# A helical minibinder against 8-oxo-dGTP diphosphatase

A leucine sits on a strand of the target, a hydrophobic foothold at the end of a stretch rich in glutamate. Nearby are a second strand and an acidic loop that runs into a pair of prolines. This surface belongs to 8-oxo-dGTP diphosphatase from Actinomycetes, and the design facing it is a 72-residue helical minibinder.

Target sequence: MIESTPVSVDVLVVRFAPGTRTVLLGIAARAAEPFEGELALPGVLLGRGERLRDAAGRAVVTKLGLPPDALSATGQLTTFDEPNRDPRGPTLSIALWATTDPALDEPGNVVWTPLDEVPPLAFDHDRIVADCRPLLAERLWRDVAFTAGLLGPIFTTAQALDATEALTGDRPYPANLGRTMERVPGLRRTTEQAAALPKGGRPPSLWRWE

Starting binder: SIFEEMKSILTSVVSGISLEEVFENFKNFLKKNFPSLFDSDSEKVEKKIKKLFGKYSSFFIKKYLRRRRRRR

Here is the predicted structure of the unmutated complex.
Amino acid sequence: MIESTPVSVDVLVVRFAPGTRTVLLGIAARAAEPFEGELALPGVLLGRGERLRDAAGRAVVTKLGLPPDALSATGQLTTFDEPNRDPRGPTLSIALWATTDPALDEPGNVVWTPLDEVPPLAFDHDRIVADCRPLLAERLWRDVAFTAGLLGPIFTTAQALDATEALTGDRPYPANLGRTMERVPGLRRTTEQAAALPKGGRPPSLWRWE
Amino acid sequence: SIFEEMKSILTSVVSGISLEEVFENFKNFLKKNFPSLFDSDSEKVEKKIKKLFGKYSSFFIKKYLRRRRRRR
């Protein structure tokens, strides 16, 4: 007889911070053993009949202290099955990405850190972050839900370049990125002007989701 | 000790910040997120706090410096 394996849902909650031109990852200190006090991705055991996106929402509410409607989008990344990743017993992890609304206030539990400056994490979460970083980079401009969740409903070409560089490590030429963005379903360059520039000059090009 | 080693590293790399201020910010972080760790004033609790400080002090020092620049 084969017994079932517990499943953890561990969430890479990301947001783009235009002021620092970085992609931030949300982590929090663990409230209980094992690894009490150590930083970790928000994670919960998947409940019977529970959908992955609902477990992700529960994780960010209970572990990061974010409000119930904080996530603008979520999706599955990959699975981690190392036998000893959880000292409590064999546990499968399904890693999900999630984006938070850029206008949302920052509640108290979460620690936001640039993806390039992630401290040591509990469990196998260092490996989860390292292996999932290229998967996040692949989604930008190719996954509408992820892209819209990361950049928000309206953004400039400069913000798009900054986010692309933050995730991929390379800054594309603006014309090349512009051609890529023109092919993204539902994304349109707008003739609307950005907010008035403090120093004058041409307003930045704006992009908007339909 | 880990605390003395970290203080030596900070003195050699980053001037102008207090190791005591970094440690107090870290203790306040733990109090906010793990109040139960501070229910008992045992030597085990103190050792746990010092172990966590050793593990994460570099990260919190970087965040402190970044916060200071943003406030300017």

All structures and outcomes here are model predictions, so experiments might show something different.

In the starting model, the binder's Phe29, Tyr56 and Phe59 gather around that leucine, target Leu39. Along the binder's third helix, Lys48, Lys55 and Arg66 form salt bridges with target Glu33, Glu38 and Glu117, respectively. Each round makes its changes in the parent, meaning the best design so far, and is judged against it.

## The third helix and the loop before it

Round 1 makes K63S in the third helix, and the design ranks about level with the parent. Lys63 donates a hydrogen bond to the backbone of target Trp112, whereas the short serine only grazes target Glu117, with the binder in a different pose. That hydrogen bond appears dispensable, but the change offers no advantage and is not kept.

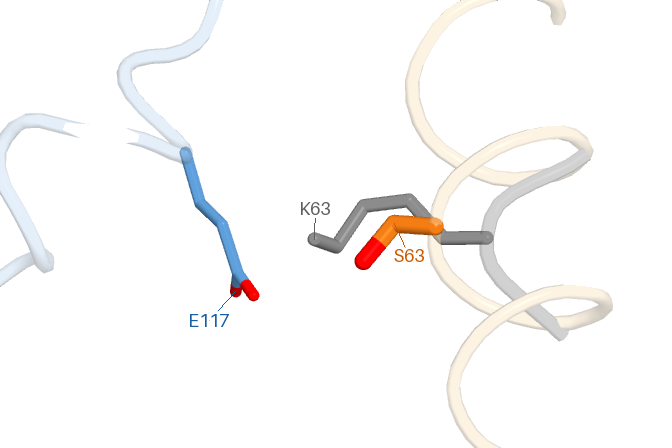
K63S near target Glu117, with the old binder laid onto the new pose, the old side chain in gray, the new one in orange and the target residue in blue. Here and below, any dashes link polar atoms that lie close in one sampled model; the description keeps to bonds found in a majority of the models.

In round 2, the loop change S36A is predicted to impair binding. Ser36 just brushes target Glu36, yet with alanine the binder can no longer be placed reliably. So light a contact hardly explains the result, and serine stays.

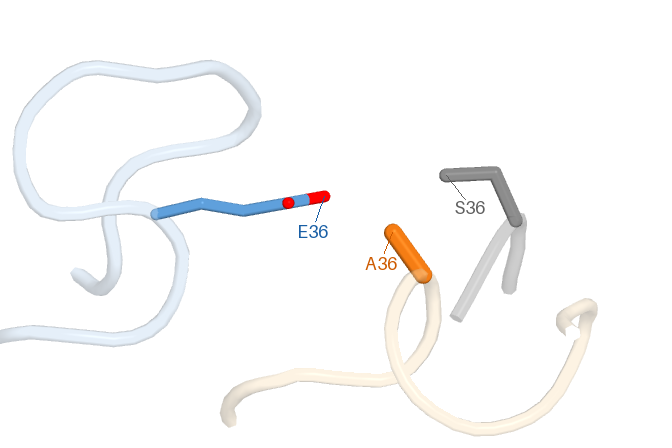
S36A beside target Glu36.

Round 3 tries F59Y, a predicted loss. Phe59 lies among target Leu39, Val111, Thr113 and Pro119, and the tyrosine variant has no dependable pose. These surroundings are mostly nonpolar, so the added hydroxyl may give up its water without finding a partner.

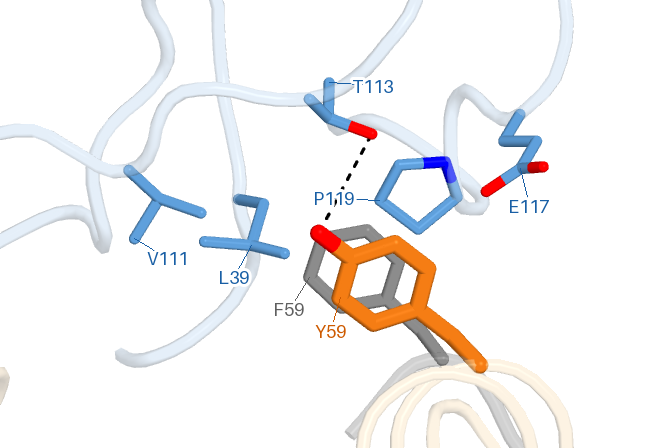
F59Y with target Leu39, Val111, Thr113, Glu117 and Pro119.

With K63Q in round 4, predicted binding is essentially unchanged. Glutamine keeps the hydrogen bond that lysine makes to the backbone of target Trp112, which suggests that a neutral donor serves as well as a charged one. The parent retains its lysine.

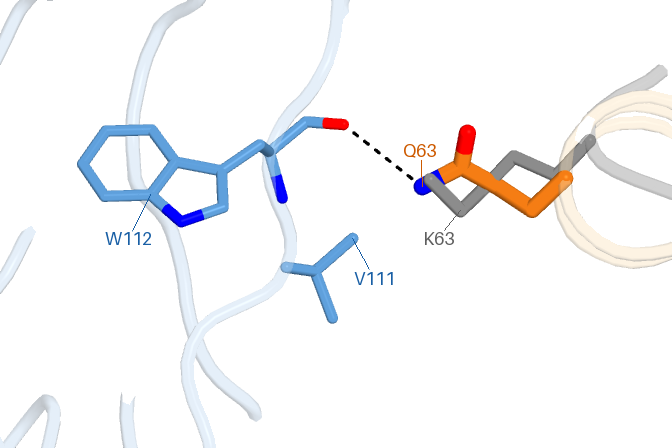
K63Q beside target Val111 and Trp112.

Round 5 combines S36R and K63V, and the pair ranks about the same as the parent. Arg36 gives up serine's faint touch on target Glu36, Val63 loses the bond to target Trp112, and neither finds a lasting partner. Unless their effects cancel, both old contacts seem to contribute little. Neither change is carried forward.

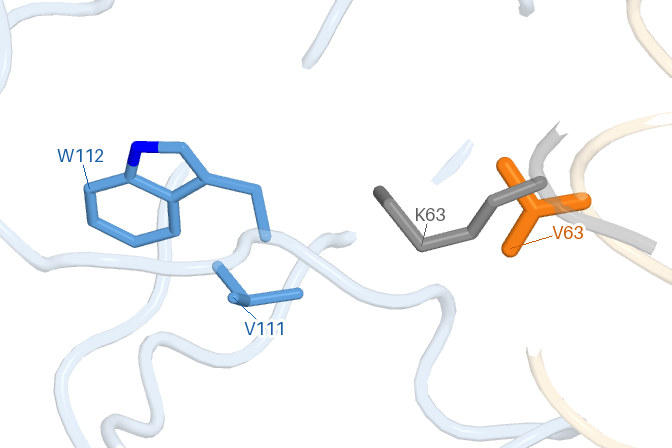
K63V beside target Val111 and Trp112.

## Around the target's Ala29 and Gly37

Round 6 pairs F34S with L52Y and is computed to be unfavorable. In the parent, loop residue Phe34 rests against target Ala29, Ala31 and Gly37, and Leu52 meets the same glycine from the third helix. The variant cannot be docked with confidence. Tyrosine may be too bulky for a close approach to glycine, but its effect cannot be separated from the serine's.

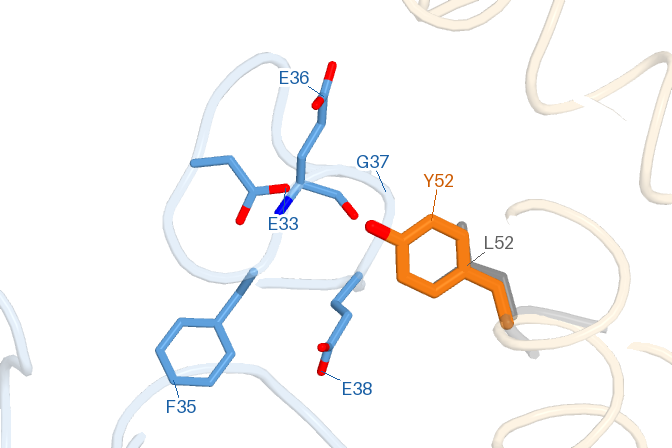
L52Y with target Glu33, Phe35, Glu36, Gly37 and Glu38, the variant laid onto the earlier design's pose.

F34V and Y56V come together in round 7, and the result is expected to be a weaker binder. Along with the Phe34 ring, it loses a tyrosine that lies against target Glu38, Leu39, Pro119 and Pro120 and hydrogen bonds to the backbone of Leu39 and Pro120. No reliable pose emerges. Valine has neither tyrosine's reach nor its hydroxyl, a plausible cause, though either change could contribute.

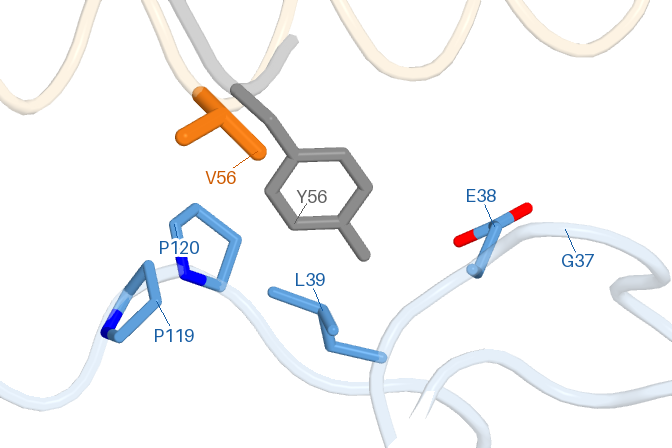
Y56V with target Gly37, Glu38, Leu39, Pro119 and Pro120.

Round 8 makes F34E alone, for a large predicted gain. Of phenylalanine's partners, the glutamate keeps only target Ala29, and the binder shifts. Its first helix now engages the target, with Ile2 against Val111 and Phe3 against Thr113 and Pro114. In exchange, binder Tyr56 loses its contact with target Glu38 and its hydrogen bond to Pro120, while binder Phe59 leaves target Leu39.

The benefit probably comes from this new seating, since the glutamate itself makes little contact. Putting an acid in place of a ring near an acidic target loop may free the binder to settle differently. The F34E design becomes the parent.

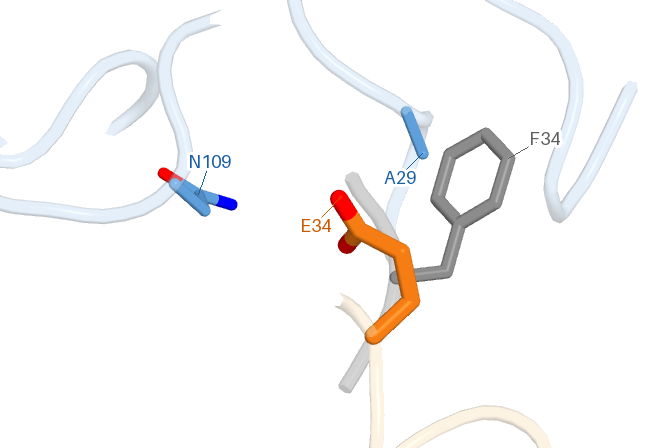
F34E with target Ala29 and Asn109, the old binder laid onto the new pose.

## The first helix and the target's Val111 strand

Round 9 introduces I2F and R67H, and the design ranks far worse. Phe2 keeps isoleucine's contact with target Val111 and also reaches Leu39, while its neighbor Phe3 trades target Pro114 and Glu117 for Pro119. In the third helix, His67 loses arginine's slight contact with target Glu117. The larger residue at position 2 may displace Phe3, and losing a positive charge near an acid may also cost something, but this pair cannot tell us which matters.

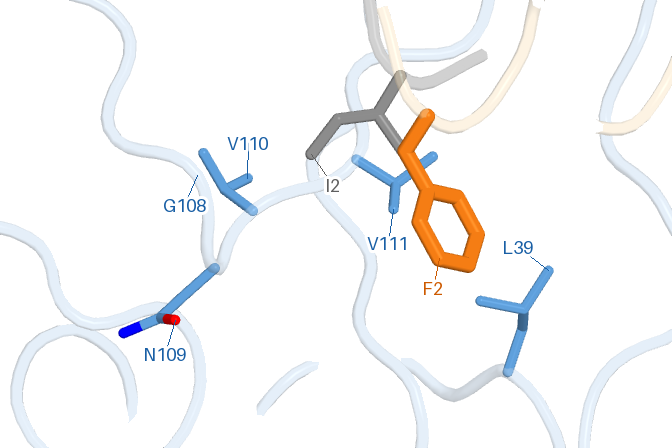
I2F with target Leu39 and Gly108 through Val111.

F3Y, in round 10, is predicted to impair binding severely. Phe3 spreads across target Val111, Thr113, Pro114 and Glu117, but the tyrosine holds none of them. The pose shifts, breaking binder Ile2's contact with Val111 and binder Lys7's salt bridge to Glu117. New contacts elsewhere, such as binder Phe29 on Val111, apparently do not compensate. In this sequence, the extra hydroxyl seems to unseat the first helix.

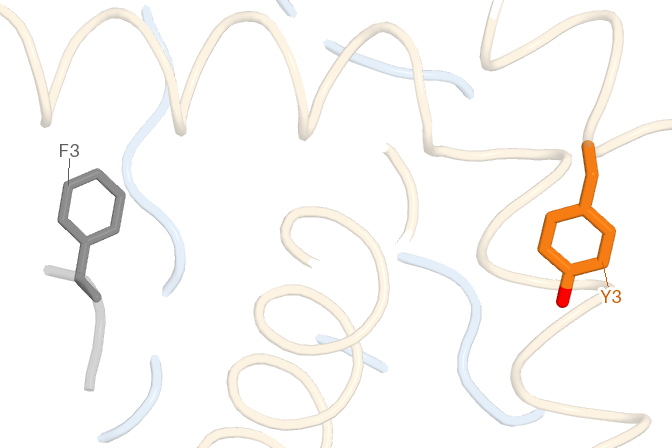
F3Y with the old binder laid onto the new pose and no target residue close enough to draw.

## The target's Glu38, Leu39 and proline pair

Round 11 tests Y56V by itself, and the predicted loss is large. The parent's Tyr56 hydrogen bonds to the backbone of target Leu39 and lays its ring against Leu39, Pro119 and Pro120. With valine, the binder's placement becomes uncertain. Aromatic rings fit well against prolines, so both ring and hydroxyl probably count, although this change removes them together.

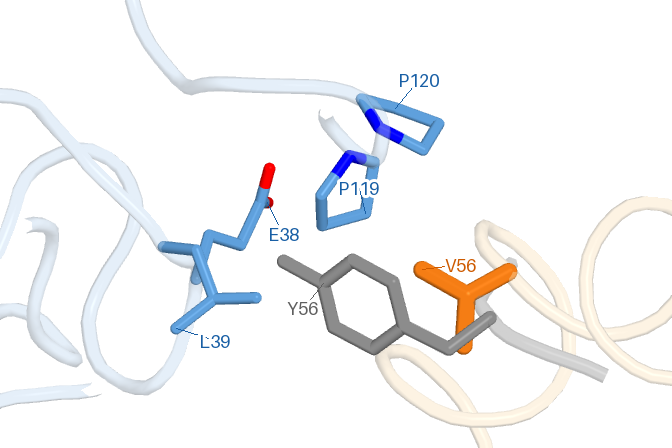
Y56V with target Glu38, Leu39, Pro119 and Pro120, the variant laid onto the earlier design's pose.

Round 12 makes K55I, which is computed to be strongly unfavorable. Lys55 forms a salt bridge with target Glu38 and leans on Pro120, while the isoleucine variant finds no convincing pose. Lysine offers a flexible hydrocarbon stem with a charged tip, and a short, branched, nonpolar side chain likely cannot serve both partners.

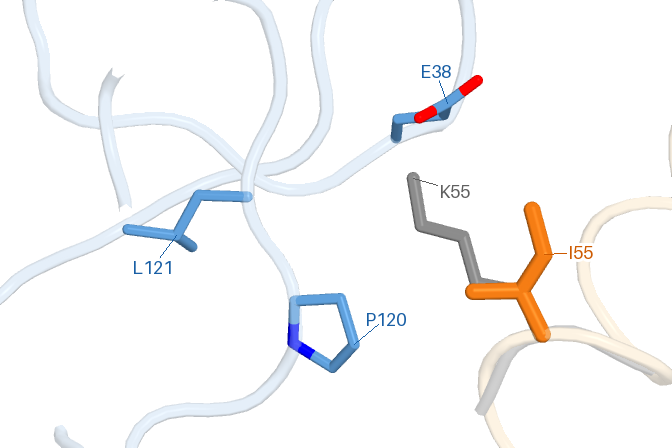
K55I with target Glu38, Pro120 and Leu121, the variant laid onto the earlier design's pose.

## The binder's amino terminus and loop

In round 13, I2V is expected to give a much weaker binder. Valine is only one carbon smaller, but it loses isoleucine's contact with target Val111, and binder Phe3 comes away from Val111, Thr113 and Pro114. Binder Tyr56 and Phe59 recover the contacts they gave up in round 8. The binder thus seems to slide back toward its starting arrangement, suggesting that isoleucine's reach helps hold the first helix in place.

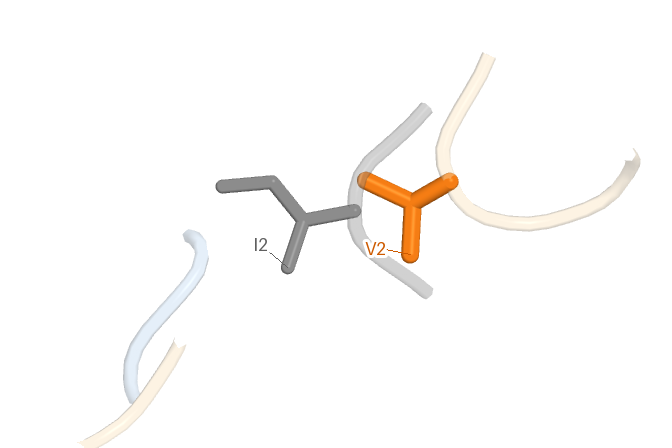
I2V with the old binder laid onto the new pose and no target residue within drawing distance.

Round 14 brings E34P and a large predicted loss. Proline drops glutamate's contact with target Ala29, the pose moves, and binder Phe3 leaves target Val111. Because proline restricts the backbone and lacks an amide hydrogen, it may reshape the loop as well as removing the charge.

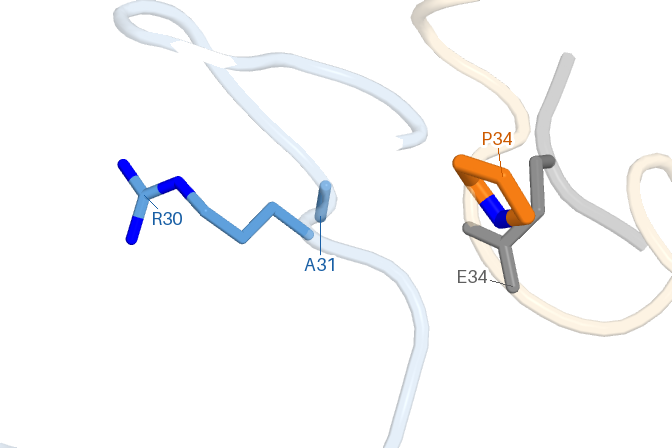
E34P near target Arg30 and Ala31, the old binder laid onto the new pose.

Round 15 combines E34M with F59L and ranks far worse than the parent. Met34 adds target Glu36 and Gly37 to the Ala29 contact. Where Phe59 lies along target Glu117, Val118, Pro119 and Pro120, leucine only skims Leu39 and Pro119. The binder shifts, with Ile2 and Phe3 both losing target Val111. A hydrophobic residue at 34 may encourage the old seating, or leucine may be too small for the proline loop. The two effects are not separated here.

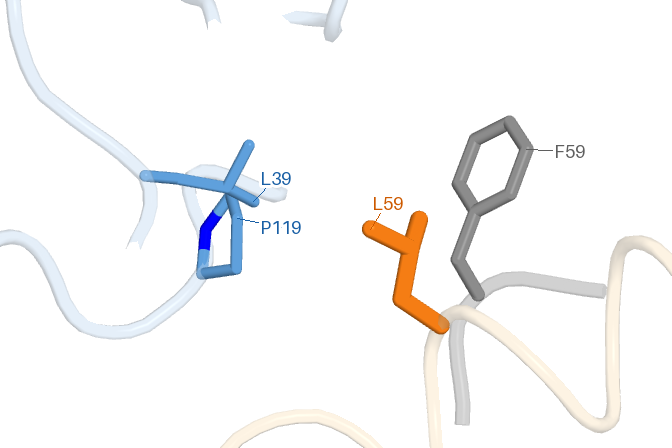
F59L with target Leu39 and Pro119, the old binder laid onto the new pose.

Round 16 makes F3Y together with L19E, and the pair is predicted to improve binding. Tyr3 keeps phenylalanine's contacts with target Val111, Thr113 and Pro114, and adds hydrogen bonds to both the backbone and side chain of Glu117. A close approach of like charges between binder Glu4 and target Glu117 also disappears. Position 19, in the second helix, makes no lasting contact with the target as either leucine or glutamate.

F3Y alone is a large predicted loss in this same parent, so L19E is what distinguishes the two outcomes, though its contacts do not explain how. L19E is never tested alone, which leaves open whether the gain needs the tyrosine. Both changes are kept.

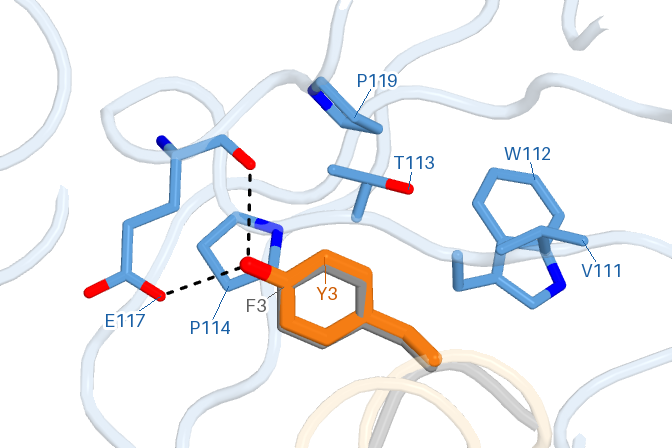
F3Y with target Val111, Trp112, Thr113, Pro114, Glu117 and Pro119.

## The whole interface

The best design carries F3Y, L19E and F34E. It ranks far better than the start, and its interface is predicted with confidence.

Final binder: SIYEEMKSILTSVVSGISEEEVFENFKNFLKKNEPSLFDSDSEKVEKKIKKLFGKYSSFFIKKYLRRRRRRR

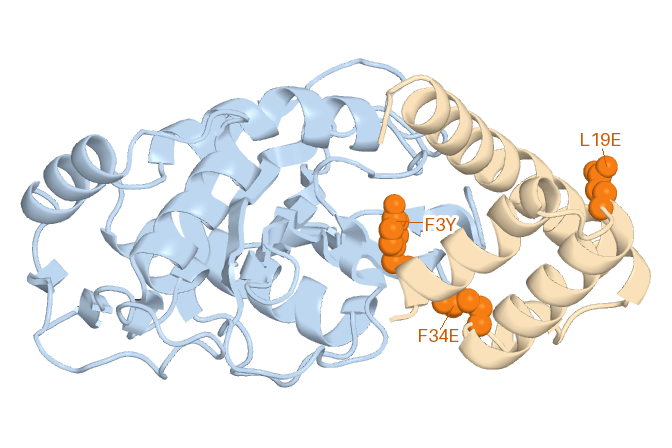
The final complex, with the target in pale blue, the binder in pale orange and the side chains that differ from the start as orange spheres.

The predictions favor a binder that covers the target's nonpolar patch with aromatic rings and meets the surrounding glutamates with positive charge. At the center, they favor tyrosine at binder position 56, bonded to the backbone of target Leu39, and phenylalanine at 59, both lying against target Pro119 and Pro120. Around these, binder Lys48 pairs with target Glu33, Lys51 and Lys55 with Glu38, and Lys7 and Arg67 with Glu117. Of these basic residues, only Lys55 is tested alone. Binder position 63 is tolerant, at least in the starting design.

The first helix is modelled best with isoleucine at 2 and an aromatic ring at 3 against the target's Val111 strand, a seating that appears once binder position 34 becomes glutamate. Tyrosine at 3 is favored only alongside Glu19. The predictions argue against shortening Ile2 or Tyr56, making Lys55 nonpolar, or putting proline or phenylalanine at 34, and, in the starting design, against tyrosine at 59 or alanine at 36.